# Shaping a minibinder against a SUF assembly protein

A proline in a loop, preceded by a glutamate and an isoleucine, is the landmark of this site on a bacterial SUF system Fe-S cluster assembly protein. Nearby, the target's C-terminal region presents methionine, leucine and aspartate side chains.

The target sequence: MDGSEDNGNQKSTVPNHTQICDEPEATGNGNSNLRNDIIAALREVYDPEIPLNVYDLGLIYKISVRPNCDVSIDMTLTSPNCPVAGSLPGEVESAAQSVDGVGKVSVDLVWDPPWDMDRMGEAAKLQLGLL

The starting minibinder, 85 residues long: PPLTRAERLELFQILVAATRRVMQRHEGEDLSVEELAELTMADIRAADPEAYEHIRELNRSATFRAFHRALIPEFLREREARRRQ

A model of the two together, with the target as the first chain:
Amino acid sequence: MDGSEDNGNQKSTVPNHTQICDEPEATGNGNSNLRNDIIAALREVYDPEIPLNVYDLGLIYKISVRPNCDVSIDMTLTSPNCPVAGSLPGEVESAAQSVDGVGKVSVDLVWDPPWDMDRMGEAAKLQLGLL
Amino acid sequence: PPLTRAERLELFQILVAATRRVMQRHEGEDLSVEELAELTMADIRAADPEAYEHIRELNRSATFRAFHRALIPEFLREREARRRQ
């Protein structure tokens, strides 16, 4: 139980490799607490055009958490021709980085497969009236 | 003044509902995706002229147009699945 050992430099002190950041692909169980915290943070980040959060829209294609708590996120955009929306990967990175216990965050913008409506989660579809 | 997130969500909901209404009203007609989209805009204009003006402006966005155009094939697949029952 490390609570709040932060001394203004989160990169050097916590976690001292005592926390397991392993993510078994088939389970996504309790050793994925960090992944769940990241997902919650991503649900606070909104797409500038479709007024729903990036996670429920299905813009986050992959979240990989390494044993050292480094995080890799693959994401896309609803429209590839919107250069102003290019700030969204930075918002995703900042949101993931804000989670306690996260190491280095990298966000990759990918275009394959292209985003489509079927990628939306059930909550997003309900809000839009698609279900 | 720019629309709030809640106001934009309402406009998306209006578009979805109008698309569904138009698809049901014209079931059995051989209409193209573009014809159905035009009928949808006309349906919105008749039912809610203020929403229509906002949706016309949103329709300048490539993302919004892609969203609207994606609704129509989705509802066509839904109709076909229902007919197979």

All structures and binding outcomes here come from computation, with none measured.

Binder helix 1 runs from the target's proline, P51, to its L128 and L130. Binder helix 4 meets target E49, I50 and M117. Each round mutates the reference, meaning the best design so far, and mutations carry forward only when the variant replaces it.

## Helix 1 and the proline loop

Round 1 pairs L9Q with F12K, for a large predicted loss. In the reference, both binder residues rest against target P51, and F12 also reaches target I50 and L128. The variant cannot be placed reliably, plausibly because polar side chains suit this nonpolar patch poorly.

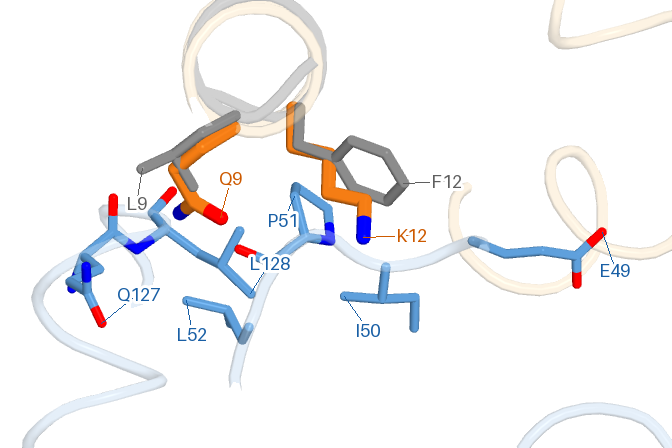
L9Q and F12K, overlaid on the reference pose near target I50, P51 and L128, with old side chains gray, new ones orange and target residues blue. Here and below, any dashes link polar atoms that lie close in one sampled model; the description keeps to bonds found in a majority of the models.

Round 2 makes Q13L and E74D, and the modelled interface deteriorates sharply. Leucine still touches target L128 but cannot make glutamine's hydrogen bond to the target's Q127 backbone. The shorter acid withdraws from the like-charged target D118, while binder R8 loses its bond to the target's E49 backbone. The missing bonds may outweigh any relief from repulsion.

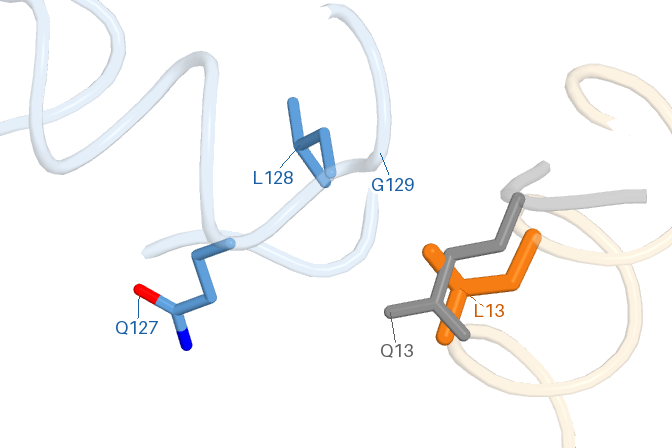
Q13L beside target Q127, L128 and G129.

In round 3, F12K with V16Y is predicted to be very damaging. Binder V16 normally contacts target L130, but this variant has no dependable placement from which to read new contacts. Lysine at 12, shared with round 1, is the likely culprit, though it is never tested alone.

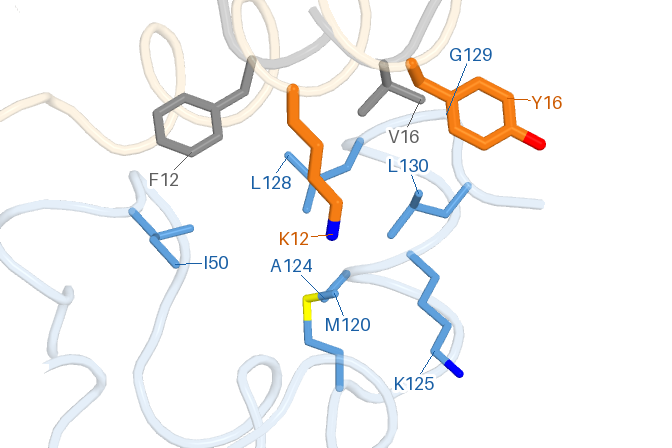
F12K and V16Y, overlaid on the reference pose near target I50, L128 and L130.

## Polar contacts along the helices

Round 4 brings R8Q and E74Q, which are predicted to be tolerated, with no clear change. Binder Q8 stays against target P51 but lacks the bond to the target's E49 backbone. Neutral Q74 only grazes target D118. A lost bond and reduced repulsion may cancel, or both may matter little. The reference stays.

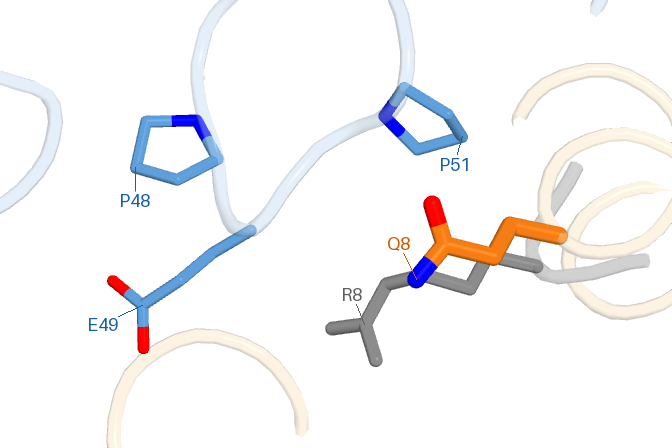
R8Q beside target P48, E49 and P51.

Round 5 combines Q13R and E74Y and is predicted to boost binding. Arginine retains the bond to the target's Q127 backbone and the contact with its L128, and now also lies along Q127. Tyrosine replaces a repelling charge with a ring against target M117, D118 and L130. Meanwhile, binder R77 gains a salt bridge to target D118, and binder L9 and F67 reach target Q127 and I50, respectively. Broader packing and better charge matching probably help, though the credit cannot be divided. Both mutations enter the reference.

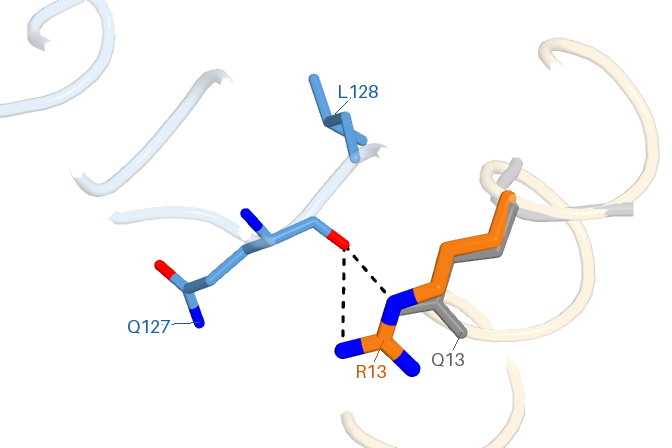
Q13R beside target Q127 and L128.

## Behind the contact face

Round 6, T19D with E34D, gives a predicted loss. Neither binder position holds a target contact before or after, so the contacts offer no explanation. Aspartate is a poor helix former and may unsettle helices 1 and 2.

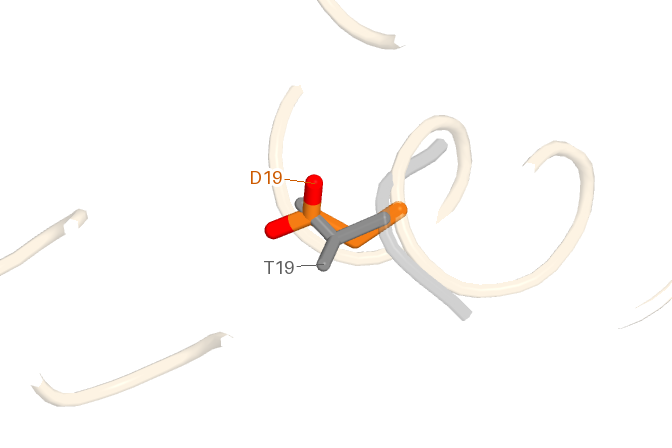
T19D, with no target residue near enough to draw.

## The nonpolar patch and its rim

With L9W and F12D in round 7, the modelled interface deteriorates greatly. Tryptophan adds a hydrogen bond to the target's P51 backbone and reaches its L52 and L128. Aspartate, however, keeps only target P51, giving up I50 and L128. The tryptophan's added contacts apparently cannot make up for a charge replacing the ring.

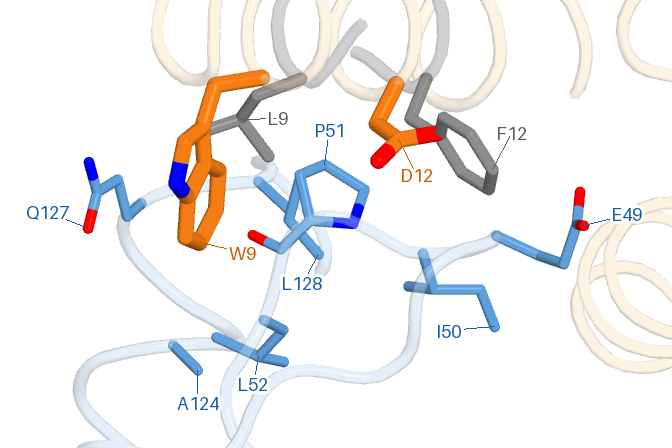
L9W and F12D among target I50, P51, L52, Q127 and L128.

Round 8 introduces R13Y and L71S, predicted to diminish binding severely. Tyrosine preserves the bond to the target's Q127 backbone, but its packing shifts from Q127 toward G129. Serine hardly reaches target M117, which leucine covered. Either change could be costly, and keeping that hydrogen bond is evidently not enough.

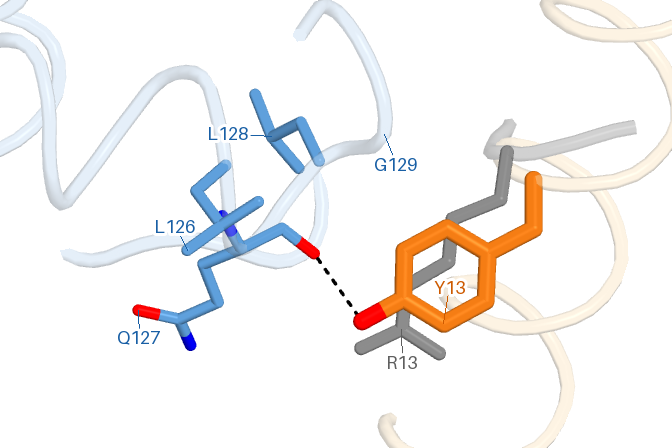
R13Y beside target L126, Q127, L128 and G129.

Round 9 makes S61R and R77Y, and a large predicted loss follows. Binder S61 hydrogen-bonds to target E49 in the reference, and binder R77 pairs with target D118. Neither replacement engages the target, suggesting that one or both acids need their partners.

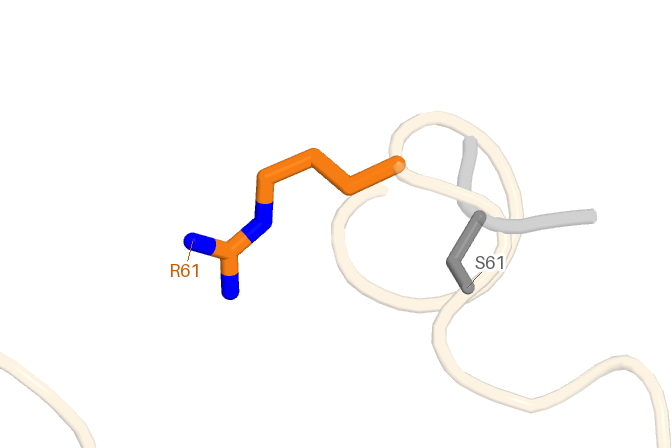
S61R, with the reference binder overlaid on the new pose and no target residue near enough to draw.

In round 10, F12M and L71W are predicted to be highly damaging. Methionine still meets target I50, P51 and L128, and tryptophan still meets target M117. Binder F67 even gains neighbors, though binder L9 leaves target Q127. The contacts hardly explain so large an effect; poorer shape matching is one possibility.

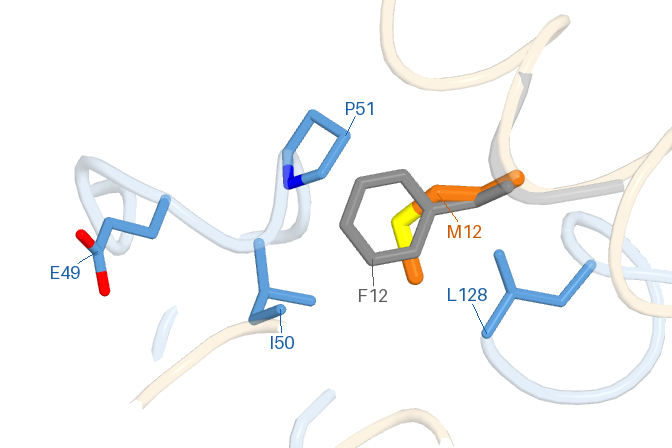
F12M among target E49, I50, P51 and L128.

Round 11 pairs R5W with Y74K, and the predicted loss is steep. Tryptophan keeps target P51 but drops target Y46. Lysine forms a salt bridge with target D118 and still touches target M117 and L130. A new salt bridge thus guarantees nothing: losing the tyrosine ring, the arginine or both may cost more.

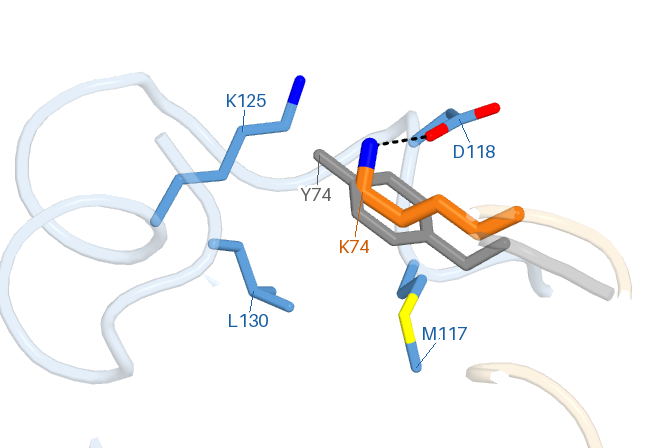
Y74K near target M117, D118, K125 and L130.

Round 12, F12L with A66L, is predicted to diminish binding. Binder L66 settles against target S79, which alanine only brushed. Binder L12 holds target P51 and L128 but misses I50, suggesting that leucine cannot span the patch as phenylalanine does.

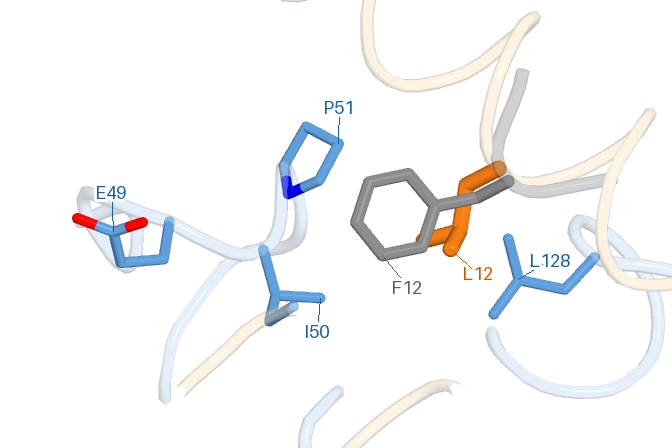
F12L among target E49, I50, P51 and L128.

Under R5E and R13Y in round 13, the modelled interface deteriorates badly. Glutamate loses target Y46 and scarcely meets P51, and its charge may be unwelcome near this acidic loop. Tyrosine lies against target L128 and G129, this time without bonding to the Q127 backbone. Both R13Y variants fare poorly, but each carries another mutation.

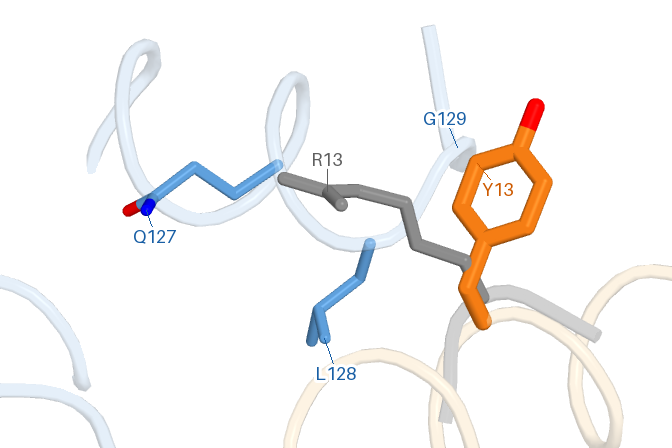
R13Y beside target Q127, L128 and G129.

Round 14 tests R8N and F67H, which are predicted to be damaging. Asparagine lacks arginine's bond to the target's E49 backbone. Histidine keeps target I50 and hydrogen-bonds to target T78, but leaves M117 and L128. Binder T63 also loses its bond to target E49. The new polar contact seems a poor trade.

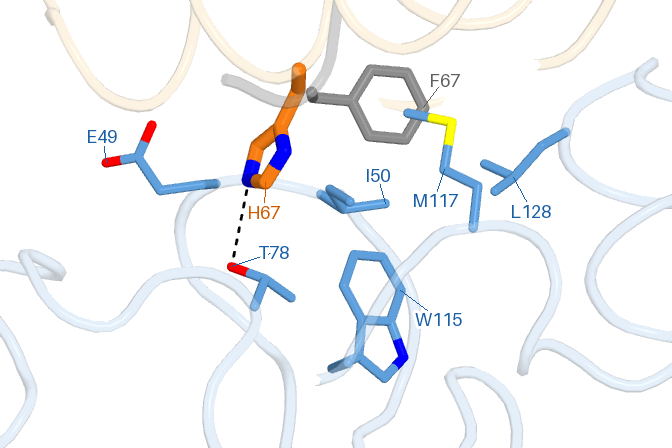
F67H among target I50, T78, W115, M117 and L128.

Round 15 makes F12V and R13T, with a predicted loss. Valine falls short of target I50, and threonine keeps target L128 while losing Q127. Both side chains are short and β-branched, so reduced reach and weaker helix formation may each contribute.

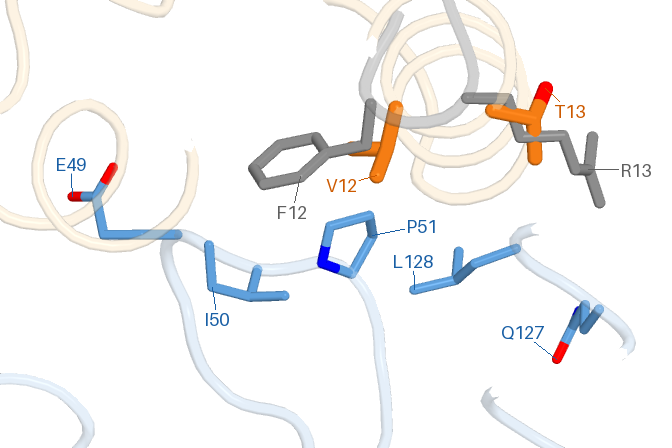
F12V and R13T near target I50, P51, Q127 and L128.

## Outer and inner faces of the helices

In round 16, A18S and P73R are predicted to be advantageous. Neither binder position makes lasting contact with the target, before or after. Binder F67 exchanges target L128 for W115, which does not clearly explain the gain. Replacing proline may make helix 4 more regular, and arginine may suit the acidic target, but neither mutation is isolated. Both join the reference.

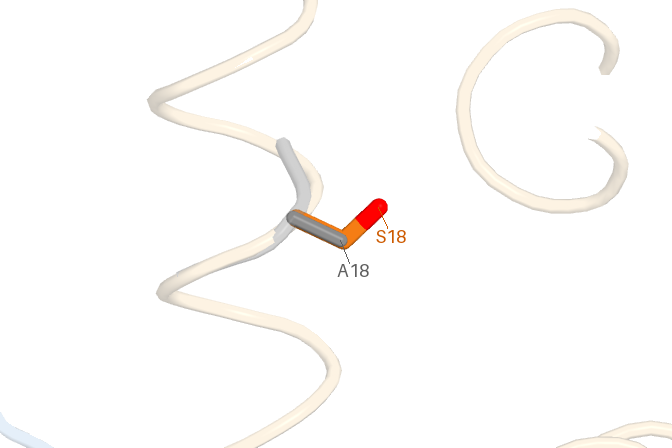
A18S, with no target residue near enough to draw.

Round 17 combines R5K and F12L and is predicted to diminish binding. Lysine preserves the contacts with target Y46 and P51, whereas leucine again misses target I50. Binder L9 leaves target P51 and Q127, although binder R8 gains a bond to the target's E49 backbone. As in round 12, suspicion falls on the missing ring.

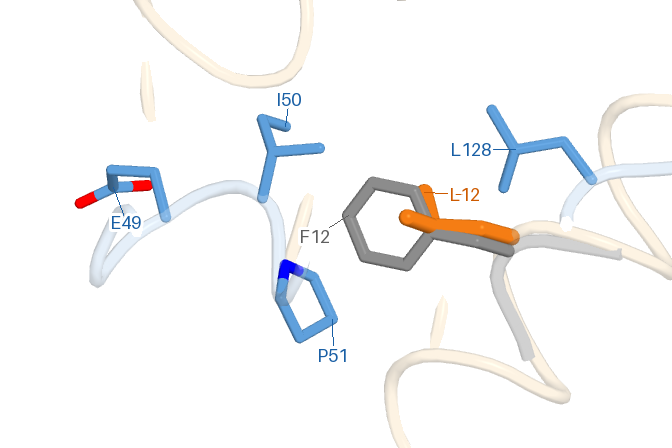
F12L beside target E49, I50, P51 and L128.

## The whole interface

The best design is the round 16 variant, carrying Q13R, A18S, P73R and E74Y. It shows a large predicted gain over the start, and its interface is modelled with confidence.

Its sequence: PPLTRAERLELFRILVASTRRVMQRHEGEDLSVEELAELTMADIRAADPEAYEHIRELNRSATFRAFHRALIRYFLREREARRRQ

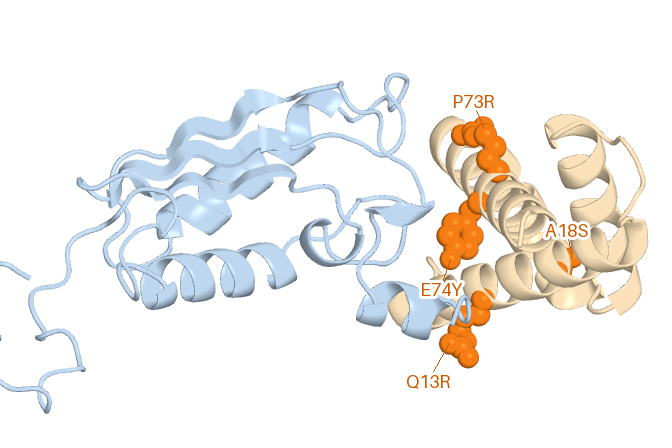
The final complex, with the target pale blue, the binder pale orange and the side chains changed from the start as orange spheres.

Since the mutations come in pairs, preferences at single positions are inferences. Most consistently, the predictions favor binder F12 spanning target I50, P51 and L128. Every variant replacing it fares worse, whether the substitute is charged or aliphatic. Around it, they favor nonpolar binder side chains: L9 against target P51, F67 and L71 against target M117, and V16 and the untested F75 against target L130.

At the rim, the favored binder has R13 bonding to the target's Q127 backbone and Y74 covering target M117, D118 and L130. Binder R77 pairs with target D116 and D118, binder S61 bonds to target E49, and binder R5 lies along target Y46 and P51.

The predictions argue against placing charge in the nonpolar patch, leaving the target's acids without partners, or trading an aromatic ring for a new polar bond. More tentatively, they favor keeping proline and added aspartate out of the binder's helices, even away from the target.